# Mutating a minibinder against an HTH gntR-type domain-containing protein

The target is an HTH gntR-type domain-containing protein from Bacillales.

Target sequence: MFIEIEPESTVPIYLQLAQQIIEGVAKGALKPGDSLPSVRSFAADLGMNMHTVNKAYHYLEEKEFIQIVPKKGVFIHEKGVRKASASDRQRLSKELRPIIAEALCLQLSQEDIELLVKEIILDLKEVK

Starting binder sequence: SEREEFLRLFRKKFPNPKKYRKKYKKKYKGDPDKIKLLNKVFNAFATLAEEEEDESEDEKGYVAQASKNLQELLRIIASDGDDDQ

In silico complex, binder last:
Amino acid sequence: MFIEIEPESTVPIYLQLAQQIIEGVAKGALKPGDSLPSVRSFAADLGMNMHTVNKAYHYLEEKEFIQIVPKKGVFIHEKGVRKASASDRQRLSKELRPIIAEALCLQLSQEDIELLVKEIILDLKEVK
Amino acid sequence: SEREEFLRLFRKKFPNPKKYRKKYKKKYKGDPDKIKLLNKVFNAFATLAEEEEDESEDEKGYVAQASKNLQELLRIIASDGDDDQ
């Protein structure tokens, strides 16, 4: 998996790493039960310090994308990421709302916004 | 500090990190070792530019390795005759 960190982003570096791992899962590049490298090994591979990688892994564990098994390693959940709850849907809606509001102020139509979402989904589900 | 020296040298050689990362990704396409080194150097810049200085042994080891990686990348770029002016 190829991770690129943008220094000029307002997104913290650990969250940039976590978000790219989530994209790997969404695209199917990371499959249920797949192992992730140890914190030390991944930090070395990415040119990042261990503190940042550790913080990203704990974020992902809290969000239930991975499981950290002491003395065994770090894994994508064996049966896949759980299905979204009502709480997950509500949280995602709240995160999308300001983006949609801005899009409407920029005079994007409903169809424009739906097309943006469709294009993102197609990109994430692209089979290669 | 070694951290400050890394940042200073990186910024001198790559004043627009996004532009130079794109340039060398294209130039070294098909050479996974050079691409991996490029990625390590640019990720280290992003990491060190965001973080406050830390004098722990782990952080000093990280900075030393990042500095070695930067020097190696610069040596590769120079040997290809692609030094910027």
């Amino acid at each position: 998996m190829f991770i690129e960190i943008e220094p000029e982003s307002t997104v913290p570096i650990y969250l940039q790493l976590a978000q790219q791992i989530i994209e790997g899962v969404a695209k199917g590049a990371l499959k249920p039960g797949d192992s992730l490298p140890s914190v030390r090994s991944f930090a070395a591979d990415l040119g990042m310090n261990m503190h940042t990688v550790n913080k990203a892994y704990h974020y992902l564990e809290e969000k239930e994308f991975i499981q950290i098994v002491p003395k065994k390693g770090v894994f994508i959940h064996e049966k896949g990421v759980r299905k979204a709850s009502a709480s997950d849907r509500q949280r995602l809606s709240k995160e999308l709302r300001p983006i949609i509001a801005e899009a409407l102020c920029l005079q994007l139509s409903q169809e424009d916004i739906e097309l943006l979402v469709k294009e993102i989904i197609l990109d994430l589900k692209e089979v290669k | 500090s070694e951290r400050e020296e890394f940042l200073r040298l990186f910024r001198k050689k790559f004043p627009n990190p996004k532009k130079y990362r794109k340039k060398y990704k294209k130039k070294y396409k098909g050479d996974p070792d050079k691409i991996k080194l490029l990625n390590k150097v640019f990720n280290a810049f992003a990491t060190l530019a965001e973080e406050e200085e830390d004098e722990s042994e782990d952080e000093k080891g990280y900075v030393a390795q990042a500095s070695k990686n930067l020097q190696e990348l610069l040596r590769i770029i120079a040997s290809d005759g692609d030094d910027d002016q």

Every structure here, and every verdict on whether a mutation helps binding, is computed rather than measured.

## I35→V + A44→K + Y62→F

In the binder's third helix, I35 rests against target F2, and A44 hydrogen-bonds backbone to backbone with target G47. Y62, in the fourth helix, covers target G47, M48 and N49 and hydrogen-bonds to the G47 backbone.

The variant is expected to hurt badly, and no reliable complex emerges. Lysine may crowd a close backbone approach, and phenylalanine lacks tyrosine's hydroxyl, but their effects cannot be separated.

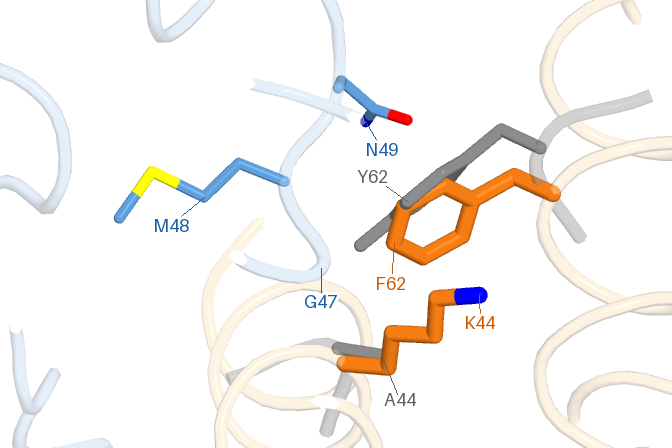
Y62→F and A44→K beside target G47, M48 and N49, with old side chains gray, new ones orange and target residues blue. Each close-up shows one of several predicted models, with close polar atoms joined by dashes; only those that persist from model to model count as bonds in the text.

## T47→V + E57→P

Binder T47, in the third helix, only grazes target I13, G47, M48, N49 and T52. E57, in the fourth, makes no lasting contact.

This pair outperforms the start in silico and becomes the running best. V47 settles against target I13 and M48, although binder E51 loses its bond to target T52. Replacing a hydroxyl with a methyl plausibly suits these hydrophobic neighbors. P57 stays off the target but could contribute indirectly.

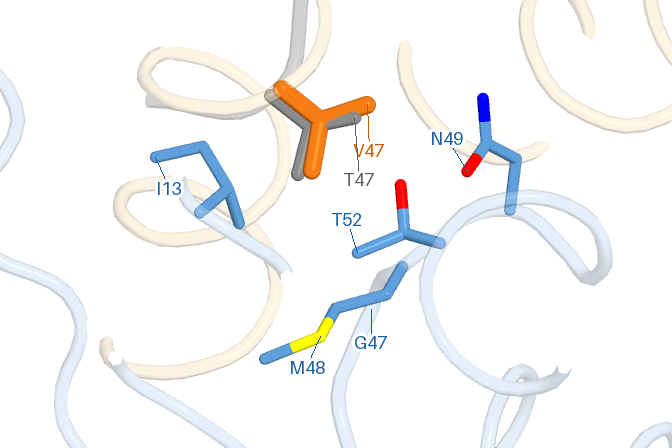
T47→V with target I13, G47, M48, N49 and T52.

## N43→Y + E50→I

Both positions lie in the binder's third helix. N43 hydrogen-bonds to the backbones of target I3, I5 and L46 and leans on I5. E50 touches target I13 and bonds to its backbone.

The variant falls far short in silico, with no trustworthy placement. Tyrosine is probably too bulky to replace the compact amide, and isoleucine's side chain cannot hydrogen-bond.

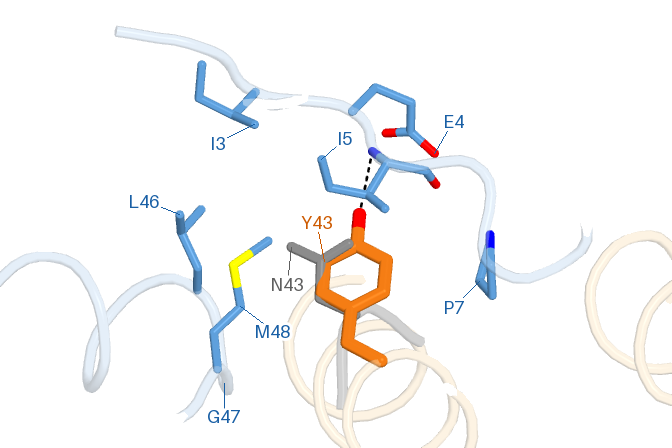
N43→Y near target I3, I5 and L46.

## K40→A + Y62→V

Binder K40, in the third helix, lies along target D45 and G47, while Y62 covers the G47–N49 loop.

These mutations are expected to hurt severely, leaving the binding mode unresolved. Both shorten a side chain, probably removing support from around target G47.

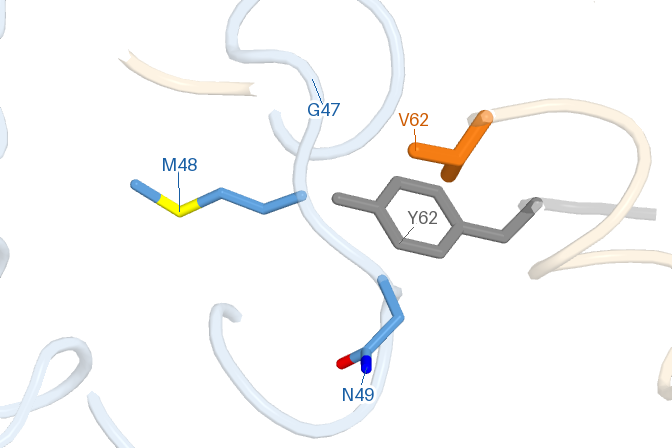
Y62→V beside target G47, M48 and N49.

## R21→K + D58→E

R21, in the binder's second helix, rests on target E4, forms a salt bridge with it and bonds to the target I5 backbone. D58, in the fourth helix, meets target M50.

The pair is expected to help, and both mutations join the running best. K21 keeps only the salt bridge, and E58 just brushes M50. Binder A46 gains target I13, but binder N39 loses target F2 and, like binder N43, its bond to target I3. These mostly thinner contacts do not explain the gain.

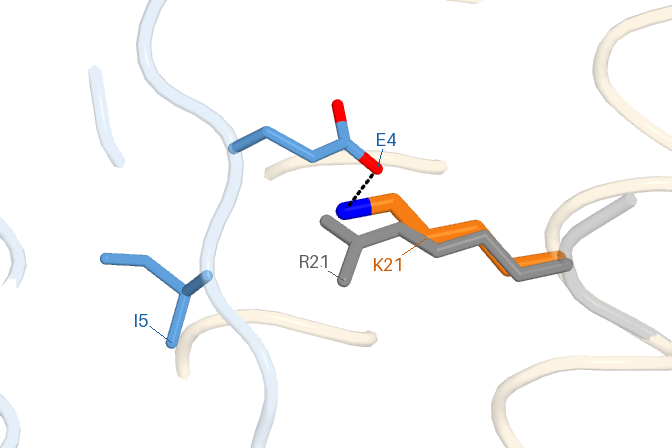
R21→K with target E4 and I5.

## K40→Y + F45→V + E51→S

Binder K40 touches target D45 and G47, and F45, on the same helix, sits against target P7. E51, in the following loop, hydrogen-bonds to target N49.

The variant underperforms heavily in silico and finds no dependable fit. Losing a positive charge near D45, or an aromatic ring against proline, could be responsible.

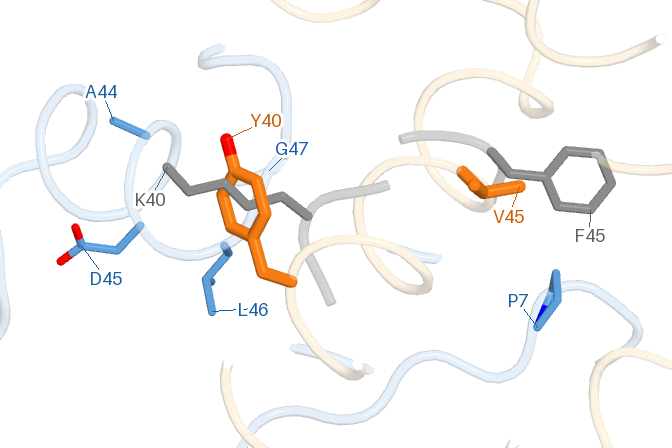
K40→Y and F45→V near target P7, D45 and G47.

## E50→A + Y62→L

Binder E50 bonds to the backbone of target I13, and Y62 to that of target G47.

A large loss is predicted, with the binder's position uncertain. Neither replacement has a polar side chain, so two separate anchors are probably lost together.

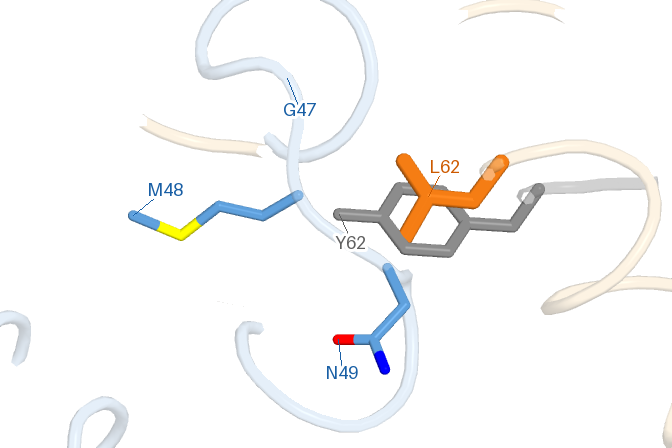
Y62→L beside target G47, M48 and N49.

## K36→R + K40→A

These binder lysines lie a helical turn apart. K36 forms a salt bridge with target D45, and K40 touches target D45 and G47.

The variant underperforms the running best in silico. R36 only skims D45, while A40 makes slight contact with target L46 and G47. Arginine keeps the charge but not the salt bridge, so geometry may matter alongside charge.

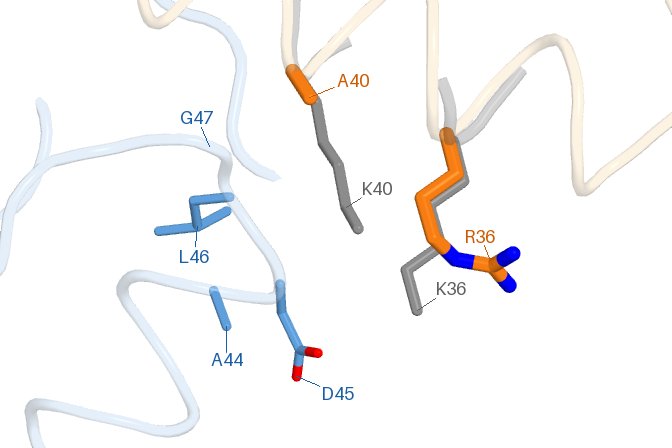
K40→A and K36→R near target D45, L46 and G47.

## E59→F + Y62→F

From the binder's fourth helix, E59 hydrogen-bonds to target N49 and Y62 to the target G47 backbone.

This combination is expected to hurt. F59 leaves the target, and F62 still covers the loop but without the hydrogen bond. Binder V47 gains target N49, while binder A46 loses target I13. Hydrophobic contact apparently does not replace the missing polar bonds.

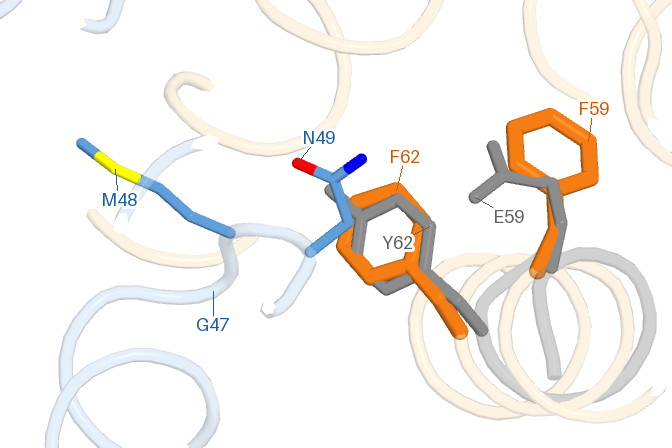
Y62→F and E59→F with target G47, M48 and N49.

## N43→Y + F45→M + A46→S

Binder N43 now bonds to the target L46 backbone and touches target M48. F45 meets target P7, and A46, also in the third helix, meets target P7 and I13.

In silico the variant does far worse, yielding no credible complex. N43→Y has again accompanied a collapse, though losing the ring at 45 or adding polarity at 46 may also matter.

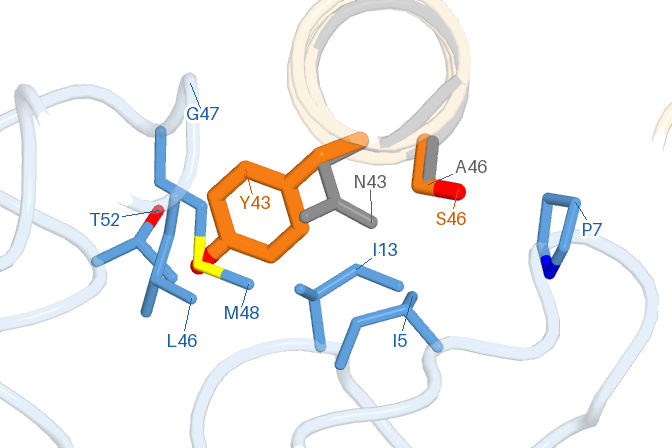
N43→Y and A46→S, with the variant laid onto the earlier design's pose, near target P7, I13, L46 and M48.

## E51→L + Y62→F

Binder E51 hydrogen-bonds to target N49, next to the G47 backbone held by Y62.

The pair underperforms in silico. L51 only grazes N49, and F62 again keeps its coverage but loses the bond. Binder V47 and E59 now rest against N49. The recurring loss with F62 suggests that the hydroxyl matters, although it is never removed alone.

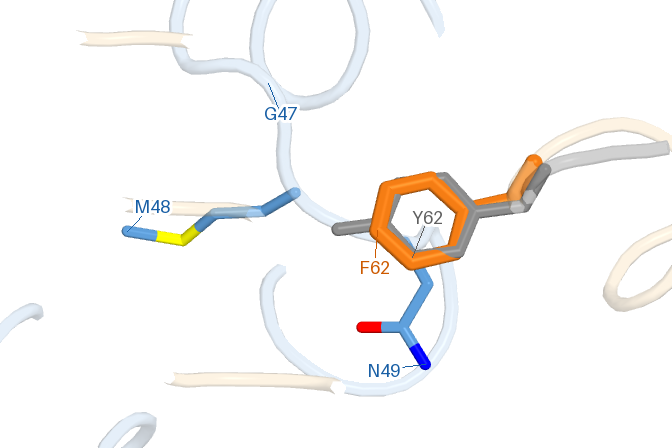
Y62→F with target G47, M48 and N49.

## E58→G + E59→K

In the binder's fourth helix, E58 brushes target M50 and E59 bonds to target N49.

The mutations are expected to hurt considerably. G58 makes no lasting contact, and K59 merely skims target N49 and H51. Glycine may loosen the helix, while lysine cannot accept a hydrogen bond as glutamate can.

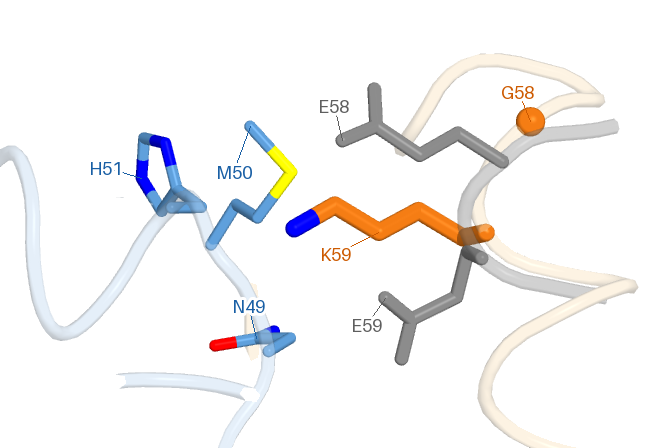
E59→K and E58→G near target N49, M50 and H51.

## K21→W + I35→L + E51→S

Binder K21 forms a salt bridge with target E4, I35 no longer touches the target consistently, and E51 bonds to target N49.

The variant outperforms the running best in silico, and all three mutations carry forward. W21 lies against target F2 and E4 and hydrogen-bonds to E4. L35 grazes F2, and S51 releases N49. Binder N39 regains target F2 and I3, while binder A46 trades target I13 for I5.

Tryptophan's broad ring and NH donor plausibly suit this mixed aromatic and acidic patch, though the credit cannot be divided. The E51 bond appears dispensable here.

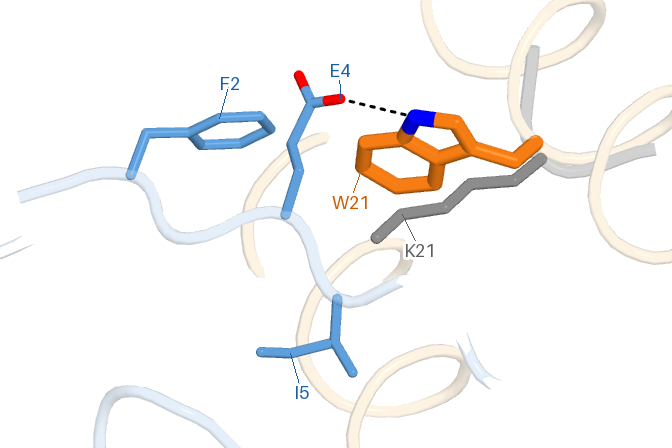
K21→W with target F2, E4 and I5.

## E50→Q + Y62→N

Binder E50 touches target I13 and bonds to its backbone, while Y62 spans target G47–N49.

A steep drop in binding is predicted. Q50 still touches I13 but shifts its bond to the target P7 backbone, and N62 reaches only N49. Binder V47 picks up I13, and binder E59 loses its N49 bond. Asparagine is probably too short to stand in for tyrosine.

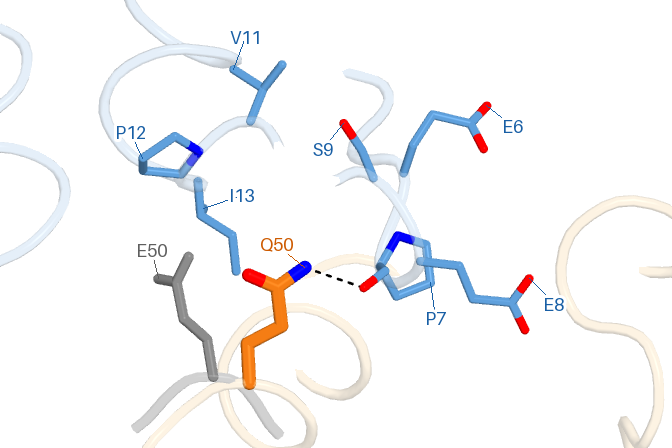
E50→Q near target P7, P12 and I13.

## E4→A + G61→A

Neither binder E4, in the first helix, nor G61, in the fourth, makes regular contact with the target.

The variant performs about equally in silico and is not kept. Both alanines also stay clear of the interface, which probably explains the neutral result.

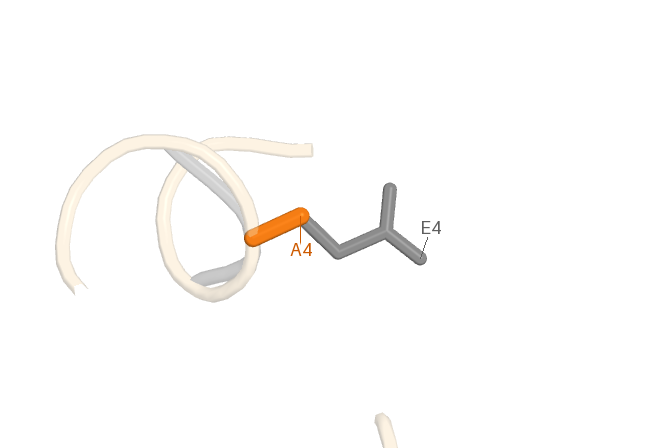
E4→A on the binder, with no target residue close enough to draw.

## W21→R + E59→Y

Binder W21 covers target F2 and E4 and bonds to E4, while E59 bonds to target N49.

These changes are expected to hurt. R21 touches E4 and bonds to the target I5 backbone but misses F2, and Y59 disengages. Binder N43 shifts from target M48 toward I3 and I5. Losing either the ring at 21 or the bond at 59 could explain the decline.

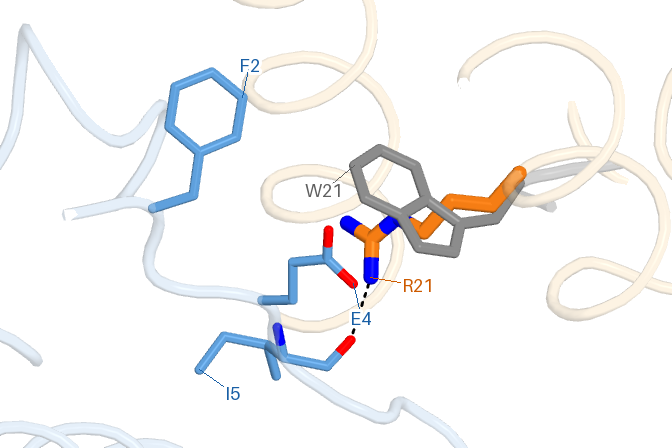
W21→R with target F2, E4 and I5.

## K40→E + A46→S

Binder K40 lies along target D45 and G47, and A46 nestles against target I5 and P7.

The variant underperforms by a wide margin in silico. E40 keeps only G47, and S46 moves to target I13. Binder W21 and N39 lose target F2, and N39 its I3 bond, while binder P17, K18 and W21 meet target E8, E6 and P7, respectively. Repulsion from D45 and a hydroxyl among nonpolar neighbors may displace the binder.

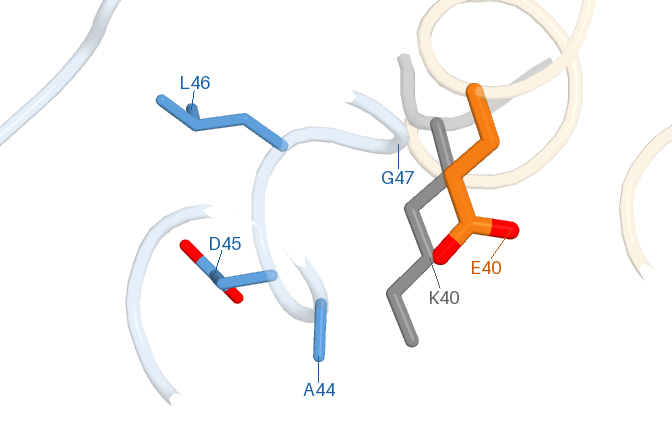
K40→E near target D45, L46 and G47.

## What this target wants from a binder

The best design carries R21→W + I35→L + T47→V + E51→S + E57→P + D58→E. It far outperforms the start in silico, with a confidently predicted interface.

Final binder sequence: SEREEFLRLFRKKFPNPKKYWKKYKKKYKGDPDKLKLLNKVFNAFAVLAESEEDESPEEKGYVAQASKNLQELLRIIASDGDDDQ

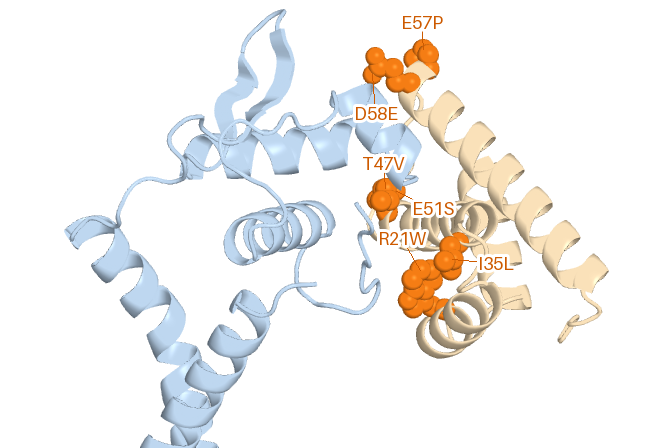
The final complex, with the target pale blue, the binder pale orange and side chains that differ from the start as orange spheres.

Because mutations always came in groups, individual preferences are inferences. Near the target's N-terminus, the predictions favor binder W21 against F2 and E4, supported by binder K25 pairing with E4 and binder N39 bonding to the I3 backbone.

Along the binder's third helix, they favor lysines at 36 and 40 facing target D45, a compact amide at 43 for the target L46 backbone, and alanine at 44 beside target G47. Nonpolar F45, A46 and V47 suit target P7, I5 and M48, and E50 holds the target I13 backbone. In the fourth helix, E58 meets target M50, E59 bonds to target N49, and Y62 supplies both a ring and a hydroxyl to target G47–N49.

The predictions argue against bulk at binder positions 43 and 44, negative charge at 40, polarity at 46 and glycine at 58. Every variant replacing K40, E50, E59 or Y62 underperforms in silico, so these are best kept.